Reading a Tryptophan-Edged Site: Predicting Which Nanobody Substitutions Help

A tryptophan on a β-strand is the landmark of this site. It belongs to a DUF3293 domain-containing protein from Vibrio, and the binder is a nanobody. Nothing here was tested at the bench: the structures and every effect on binding are a model's predictions.

Target sequence: MRKYQINDWLWQAYASTHFVFSLPFPSPEFSIITAWNPQSCRLSYRENRANNEQLCQQFNSYPWAPVLAGDAAFEWVEESFAVAICLELALNLGRKFEQNAIFYVQNETVFLHSCIDSRCDELGVLSERIYVSG

Starting nanobody: QVQLVESGGGLVQAGGSLRLSCAASGFTSRNYAHHWYRQAPGKEREWVAAIYYGYPSIHYADSVKGRFTISRDNAKNTVYLQMNSLKPEDTAVYYCNVAEFASAFGFSDYWGQGTQVTVSA

Backbone model:
């Protein structure tokens, strides 16, 4: 893939992502994906909701739940989904919805995967990436 | 701020049905979940069911799957728990809970007062 490259600053921003789950997701393996702000271009709330409604229609019978994803201070937030699908399907959905990256969780460890090339980083334990507000 | 009022509890014989309601007001976020929890005397509170706002995601505890149905009436801001085929072990105080997220203030957790459900043998 040679159309776009994720610059290092943007990749580090993704690598710092924190999450809010309203309920622990009951699968030991799952993906966190979104259709929010395709190509990292800000859209209106209504447009982003419409993209996410199309995305979650692809989940069929797989277990899934809404999740919030954002920076460490939660000043920037994207409505996202946890979904019990394999990594390859998650990457295909991320590409279809023009996302630069997705997260994959395996046995409580979070991985950041590029949708554009083969880049992948291990980010550490999911419990340490749960956003906690004051 | 979010305020939750449960109703619909009562005494019912085994095999019967009840419908619990949770009227909710004061939401400041579009991205929240409604839960039902229950607590039997002398036991830890246990999660029963969840429904998410805006996205059609619904979940149940294994102990109630096939017997309980959670639903929402958005016009009334009310979440329901339809409980069918009730068993004595369903006897508990049932609590409505809302997990509300506001980007500036994070995750907030609100609880109702509870409604008693008693299922006689």
């Amino acid at each position: 893939m040679r159309k776009y490259q994720i610059n290092d600053w943007l990749w580090q921003a993704y690598a710092s992502t924190h999450f809010v789950f309203s309920l622990p997701f009951p699968s030991p393996e799952f993906s966190i994906i979104t259709a929010w702000n395709p190509q990292s271009c800000r859209l209106s709330y209504r447009e982003n909701r419409a993209n996410n409604e199309q995305l979650c229609q692809q989940f069929n019978s797989y277990p899934w739940a809404p999740v919030l994803a954002g920076d460490a201070a939660f000043e920037w937030v994207e409505e996202s989904f946890a979904v019990a699908i394999c990594l390859e399907l998650a990457l295909n959905l991320g590409r279809k919805f023009e996302q630069n990256a997705i997260f994959y969780v395996q046995n409580e460890t979070v991985f950041l995967h590029s949708c554009i090339d083969s880049r992948c980083d291990e980010l550490g334990v999911l419990s340490e990436r749960i956003y906690v507000s004051g | 701020q979010v305020q939750l009022v449960e109703s619909g509890g009562g005494l019912v014989q085994a095999g019967g049905s009840l419908r619990l309601s949770c009227a909710a007001s004061g939401f400041t976020s579009r991205n929240y979940a409604h839960h039902w929890y229950r607590q039997a005397p002398g036991k830890e509170r246990e999660w029963v069911a969840a429904i998410y706002y805006g996205y059609p995601s619904i979940h149940y505890a294994d102990s109630v799957k096939g017997r309980f149905t959670i639903s929402r009436d958005n016009a009334k801001n009310t979440v329901y728990l339809q409980m069918n085929s009730l068993k004595p072990e369903d006897t508990a105080v049932y609590y409505c809970n809302v997990a509300e997220f506001a980007s500036a203030f994070g995750f907030s957790d609100y609880w109702g007062q509870g409604t008693q459900v008693t299922v006689s043998a």

Residues are numbered sequentially along each chain. The landmark is target W64, which leads into the strand residues A65, P66, V67 and L68. On one side lie R49 and N52, on a helix; on the other are the S22 loop and a greasy patch including V20, F74 and V77. In the starting model, the nanobody's CDR2 covers W64 and the helix, while its CDR3 reaches the greasy patch. Each candidate below carries its substitutions together and is compared with the current lead, at first the starting nanobody.

1. In CDR2, binder Y52 hydrogen-bonds to target S22 and packs against A65 and P66, while P56 only grazes C56 and W64. In CDR3, F101 packs on V20 and L68. Predict the outcome of Y52S, P56R and F101I together on complex formation with the target. Complex formation is predicted to be strongly disfavoured, so the lead stays. The model settles on no reliable placement for the new residues. One plausible factor is that serine is too small to replace tyrosine's ring over A65 and P66.

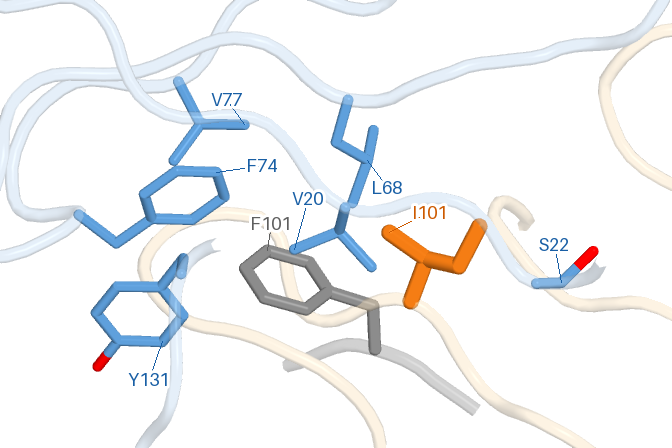
Close-up of F101I laid onto the earlier design's pose, with the old side chain gray, the new one orange, and target residues V20, S22, L68, F74, V77 and Y131 blue. Here and below, any dashes link polar atoms that lie close in one sampled model; the description keeps to bonds found in a majority of the models.

2. Binder N31, in CDR1, sits lightly against target L68 and E79; A99, in CDR3, just reaches S22; F101 packs on V20 and L68. Should I expect N31I, A99E and F101W to boost binding? No, expect a decline, a plain one though not among the most severe. The lead is kept. With no trustworthy pose for the candidate, the contacts cannot say which substitution is responsible.

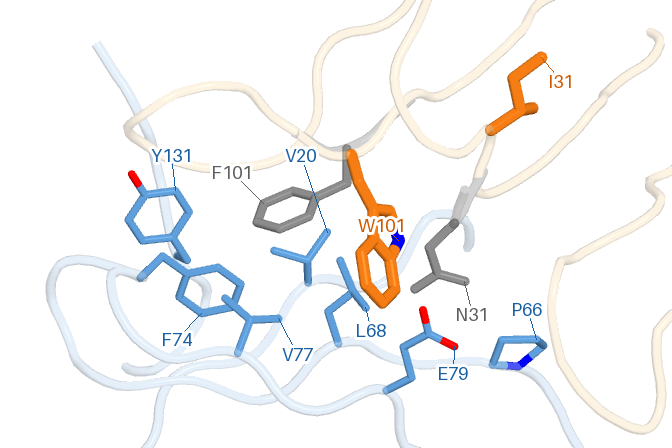
Close-up of F101W and N31I laid onto the earlier design's pose, with target residues V20, P66, L68, F74, V77, E79 and Y131.

3. Binder G54 makes a backbone hydrogen bond to target R49. Its neighbour Y55 hydrogen-bonds to R49, N52 and E79 and packs across R49, N52, W64, P66 and F81. F107, in CDR3, packs on V20. Is the set G54I, Y55G and F107L expected to be affinity-enhancing or affinity-reducing? Expected to be reducing, by a wide margin; the lead is unchanged. The modelled interface is no longer dependable. Glycine has no side chain with which to replace tyrosine's many contacts, which probably contributes.

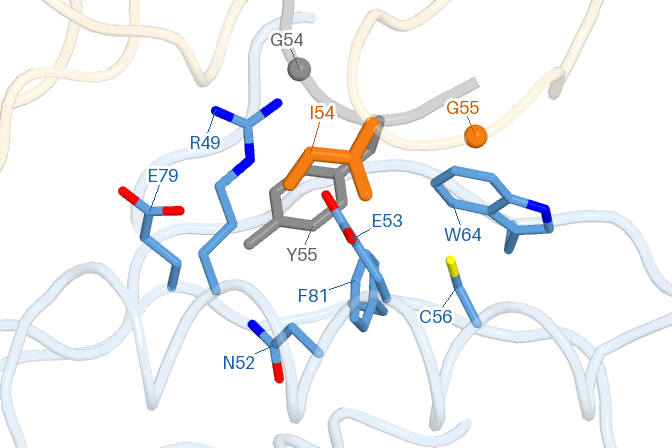
Close-up of Y55G and G54I, with target residues R49, N52, E53, C56, W64, E79 and F81.

4. Binder S57, in CDR2, uses its side chain to hydrogen-bond to the backbone of target W64, and it packs on W64 and P66. G54 holds R49 through its backbone, and F107 rests on V20. With G54A, S57I and F107H, is binding to the target tightened or loosened? Loosened, by the look of it, and heavily, so the lead survives. No firm contacts can be read from the new model. Isoleucine lacks a hydroxyl, so the bond to W64's backbone is probably lost.

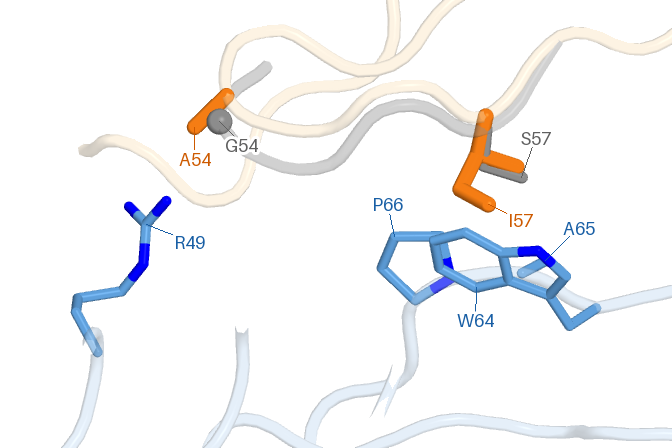
Close-up of S57I and G54A laid onto the earlier design's pose, with target residues R49, W64, A65 and P66.

5. Here the binder changes at N31, lightly placed near target L68 and E79; at Y52, bonded to S22 and packed on A65 and P66; and at F107, packed on V20. What is the expected binding outcome of N31R, Y52L and F107L? Probably much diminished binding; the lead holds. The candidate's placement is too uncertain to interpret in detail. Leucine is greasy but cannot hydrogen-bond through its side chain, so losing Y52's link to S22 may be part of the cost.

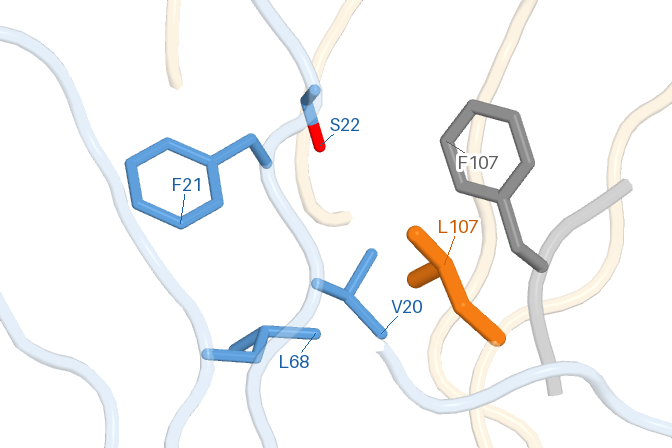
Close-up of F107L, with target residues V20, F21, S22 and L68.

6. Binder R30, in CDR1, lightly touches target Y45; G54 bonds to R49 through its backbone; F107 packs on V20. Is the R30D, G54D and F107W variant worse at binding the target than the running best? Yes, it is predicted to be far worse, and it is dropped. Charge alone would not have foretold this, since an aspartate near R49 could even look attractive. The model offers no reliable pose, and the cause stays open.

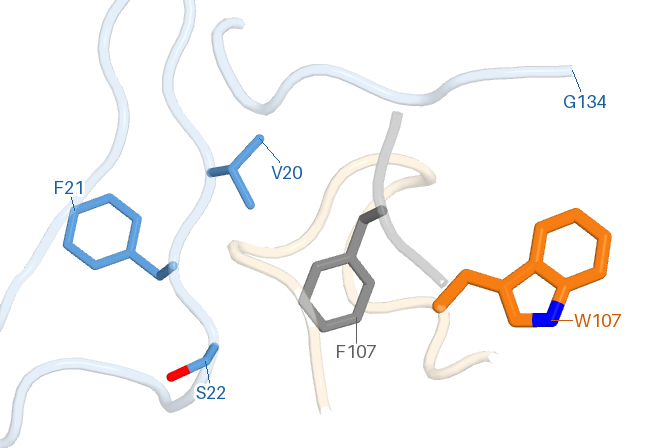
Close-up of F107W laid onto the earlier design's pose, with target residues V20, F21, S22 and G134.

7. Binder Y55 spans target R49, N52, W64, P66, E79 and F81, S57 bonds to W64's backbone, and N31 stays at the margin near L68 and E79. Predict the outcome of N31H, Y55R and S57F on complex formation with the target. Complex formation is predicted to be strongly disfavoured, and the lead remains. The new side chains have no settled positions. Y55R would bring a positive charge close to R49, also positive, which may well be unwelcome.

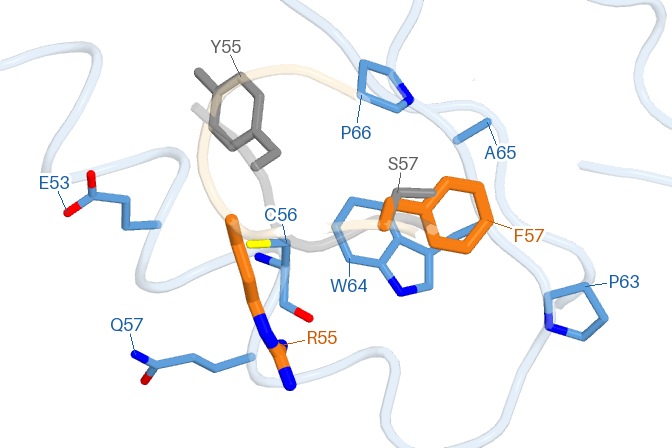
Close-up of Y55R and S57F laid onto the earlier design's pose, with target residues E53, C56, Q57, P63, W64, A65 and P66.

8. Binder G54 bonds to target R49 through its backbone, A99 has a slight contact with S22, and S103, in CDR3, packs on V77. Should I expect G54S, A99Q and S103I to boost binding? Yes, a boost is likely, and this candidate becomes the current lead. S54 keeps the backbone bond, Q99 still only brushes S22, and I103 now packs on F74. Elsewhere, G106 gains a backbone hydrogen bond to S133. A greasy isoleucine plausibly suits this patch better than serine, though the three substitutions were not separated.

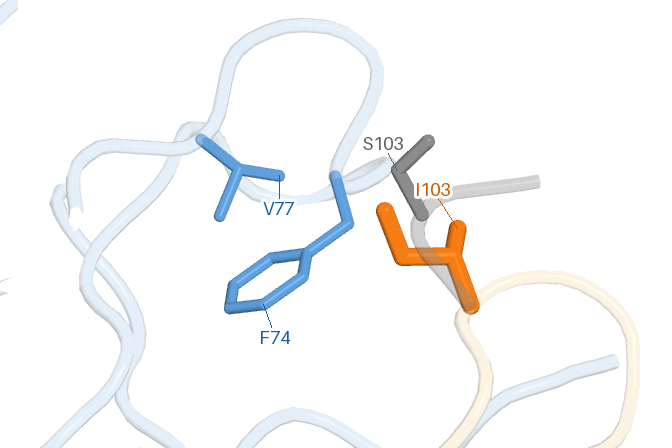
Close-up of S103I, with target residues F74 and V77.

9. In the new lead, binder S54 bonds to target R49 through its backbone; Y55 packs widely and hydrogen-bonds to N52 and E79; F101 packs on V20, L68, F74 and Y131. Is the set S54I, Y55G and F101W expected to be affinity-enhancing or affinity-reducing? Expected to be strongly reducing, so the lead is retained. The model cannot place the altered loops with confidence. The likeliest culprit is again the missing tyrosine side chain, although the grouping prevents proof.

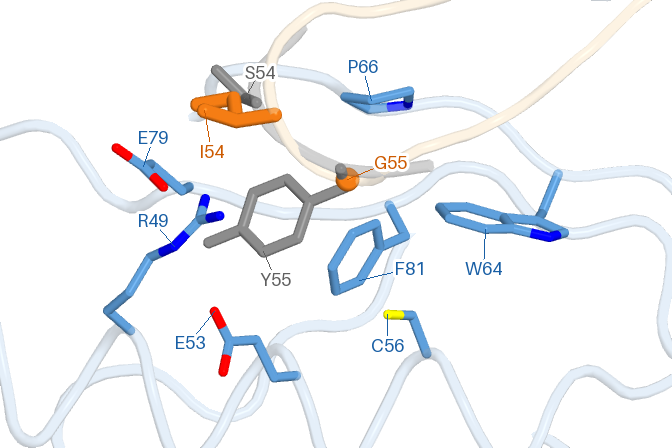
Close-up of Y55G and S54I laid onto the earlier design's pose, with target residues R49, E53, C56, W64, P66, E79 and F81.

10. Binder R30 packs on target Y45, Y55 keeps its broad contacts around W64, and S57 bonds to W64's backbone. With R30I, Y55A and S57K, is binding to the target tightened or loosened? Loosened, by the look of it, and by a large amount; the lead stands. No dependable contacts remain to be read. Alanine is far too small to fill tyrosine's place, which is a reasonable partial explanation.

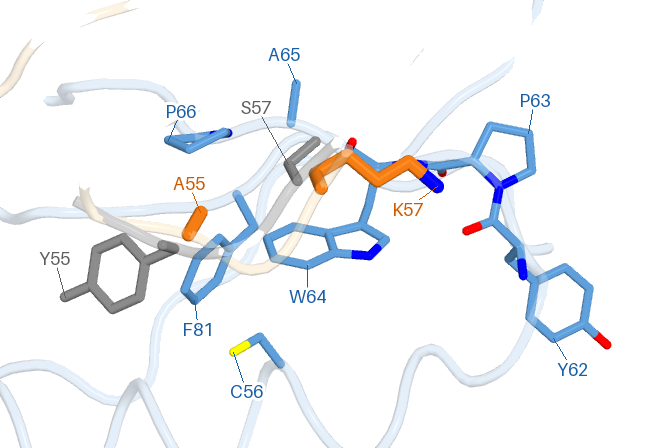
Close-up of Y55A and S57K laid onto the earlier design's pose, with target residues C56, Y62, P63, W64, A65, P66 and F81.

11. Binder Y53, in CDR2, has no lasting contact with the target. F101 packs on V20, L68, F74 and Y131, and F107 on V20 and S22. What is the expected binding outcome of Y53T, F101W and F107L? Probably improved binding, and the candidate takes over as the current lead. W101 keeps all four contacts, and L107 keeps V20 but not S22. R30 now forms a salt bridge with E79, and Y32 packs on S22 and L68, while G106's bond to S133 disappears. Tryptophan's large aromatic surface plausibly suits the greasy patch, but the gain belongs to the set.

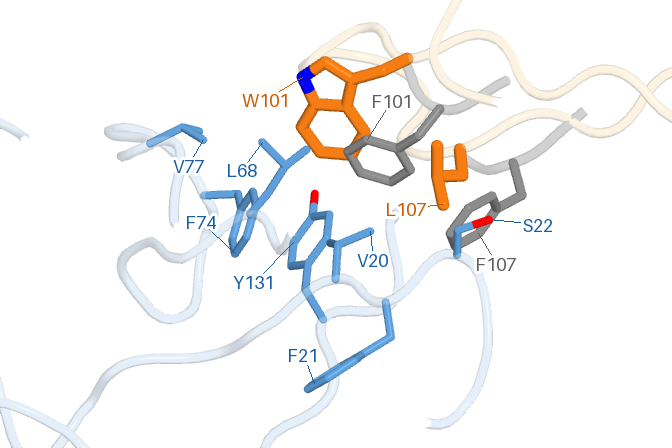
Close-up of F101W and F107L, with target residues V20, F21, S22, L68, F74, V77 and Y131.

12. Binder S54 still bonds to target R49 by its backbone, Y55 still covers the W64 region, and A104, in CDR3, has no steady contact. Is the S54I, Y55G and A104P variant worse at binding the target than the running best? Yes, it is predicted to be far worse, and the lead is untouched. The pose is again unreliable. Loss of Y55's side chain could account for much of this, but proline's stiffening of CDR3 cannot be excluded.

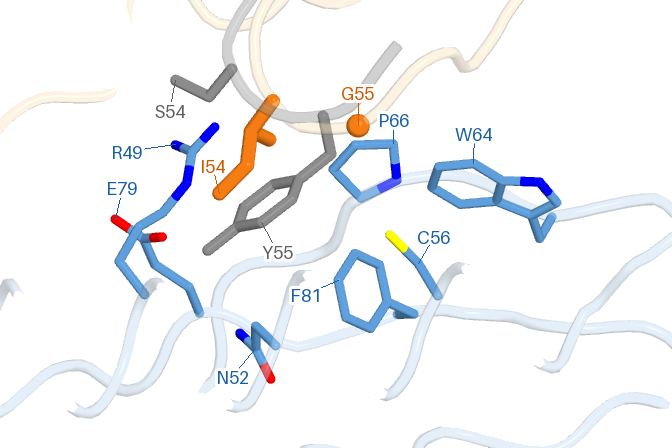
Close-up of Y55G and S54I laid onto the earlier design's pose, with target residues R49, N52, C56, W64, P66, E79 and F81.

13. Binder S29, in CDR1, touches nothing steadily; R30 forms a salt bridge with target E79; S54 has its backbone bond to R49. Predict the outcome of S29G, R30T and S54I on complex formation with the target. Complex formation is predicted to be favoured, and this becomes the current lead. T30 gives up the salt bridge, yet I54 keeps the backbone bond and adds packing on P66 and E79. That extra greasy contact with P66 probably helps, with Y55 still in place beside it.

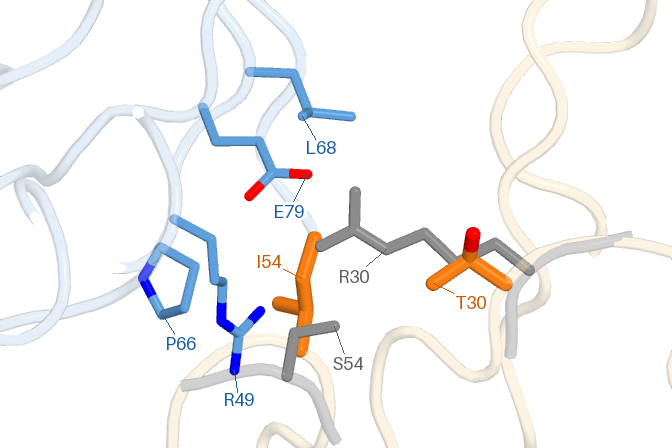
Close-up of S54I and R30T, with target residues R49, P66, L68 and E79.

14. Binder Y32, in CDR1, packs on target S22 and L68; P56 lightly meets W64, and G106 lightly meets S133. Should I expect Y32I, P56N and G106D to boost binding? No, expect a steep decline; the lead is kept. I32 and N56 make no steady contact, and D106 still only skims S133. I54 loses its backbone bond to R49 and S57 its bond to W64's backbone, despite a new Y55 bond to R49. Isoleucine probably cannot stand in for tyrosine's larger ring at position 32.

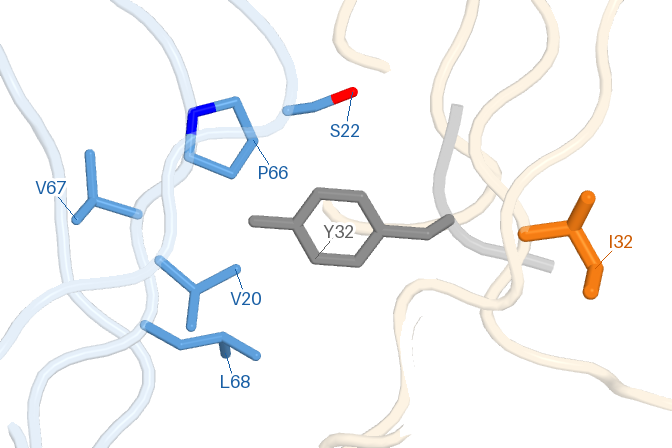
Close-up of Y32I, with target residues V20, S22, P66, V67 and L68.

15. Binder Y32 packs on target S22 and L68, I54 bonds to R49 through its backbone and packs on P66 and E79, and G106 is just within reach of S133. Is the set Y32T, I54A and G106A expected to be affinity-enhancing or affinity-reducing? Expected to be strongly reducing, leaving the lead in place. T32 and A106 have no steady contact, and A54 only grazes R49. New contacts, including an N31 hydrogen bond to E79, do not compensate. Smaller side chains at 32 and 54 probably leave greasy surface uncovered.

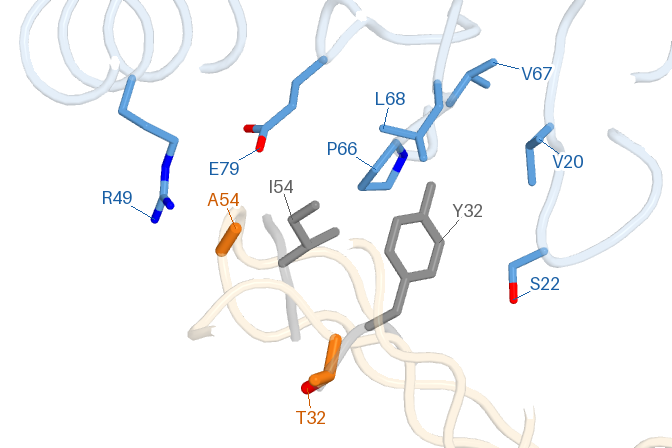
Close-up of I54A and Y32T, with target residues V20, S22, R49, P66, V67, L68 and E79.

16. Binder Y32 packs on target S22 and L68; Y52 on S22, A65 and P66; W101 on V20, L68, F74 and V77. With Y32E, Y52G and W101F, is binding to the target tightened or loosened? Loosened, by the look of it, and severely, so the lead persists. E32 only skims S22, and G52 touches nothing steadily. F101 keeps L68 and F74 and meets Y131, but loses V20 and V77. The absence of any side chain at 52 is probably one cause among several.

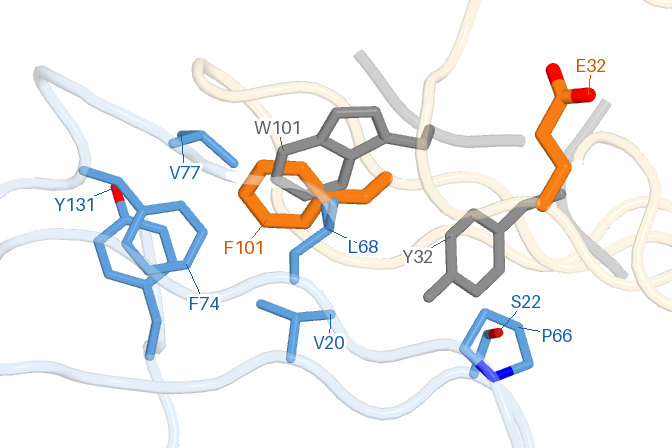
Close-up of W101F and Y32E, with target residues V20, S22, P66, L68, F74, V77 and Y131.

17. Binder H35, in CDR1, hydrogen-bonds to target S22 and packs on L23; G106 lies at the edge of S133; L107 packs on V20. What is the expected binding outcome of H35Q, G106L and L107I? Probably much diminished binding, and the lead is not replaced. The model gives no firm pose. Glutamine can also hydrogen-bond, and isoleucine is as greasy as leucine, so the contacts do not explain the size of the loss.

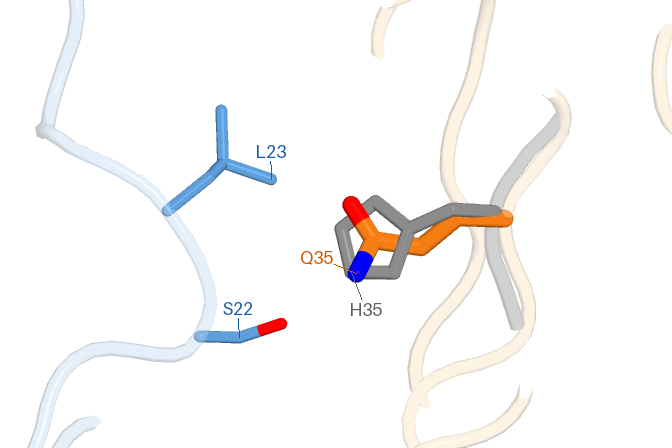
Close-up of H35Q laid onto the earlier design's pose, with target residues S22 and L23.

The best design overall is therefore the candidate from paragraph 13, predicted to bind far better than the starting nanobody.

Final nanobody: QVQLVESGGGLVQAGGSLRLSCAASGFTGTNYAHHWYRQAPGKEREWVAAIYTIYPSIHYADSVKGRFTISRDNAKNTVYLQMNSLKPEDTAVYYCNVQEWAIAFGLSDYWGQGTQVTVSA

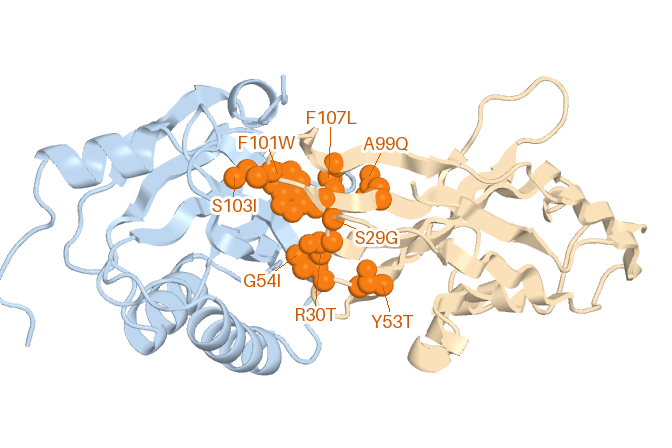
The whole final complex, with the target pale blue, the binder pale orange, and the side chains that differ from the start shown as orange spheres.

What does this target want from a binder? The predictions favor a CDR2 that keeps tyrosine at 55, where its ring and hydroxyl serve W64, N52 and E79 together; glycine, alanine and arginine there all came with large predicted losses. They favor serine at 57, whose small polar side chain reaches W64's backbone, and tyrosine at 52, against S22, A65 and P66. Isoleucine at 54 appears in the best design, but always failed when Y55 was removed beside it.

For the greasy patch, the predictions favor tryptophan at 101, isoleucine at 103 and leucine at 107, with tyrosine at 32 covering S22 and L68. Tryptophan at 101 also appeared in losing sets, so its value seems to depend on its company. H35 looks worth keeping, on the evidence of a single mixed candidate.

The things to avoid are shrinking the tyrosines at 32, 52 and 55, or trading S57 for a bulky side chain. Because substitutions always came in threes, these remain strong suspicions rather than isolated effects.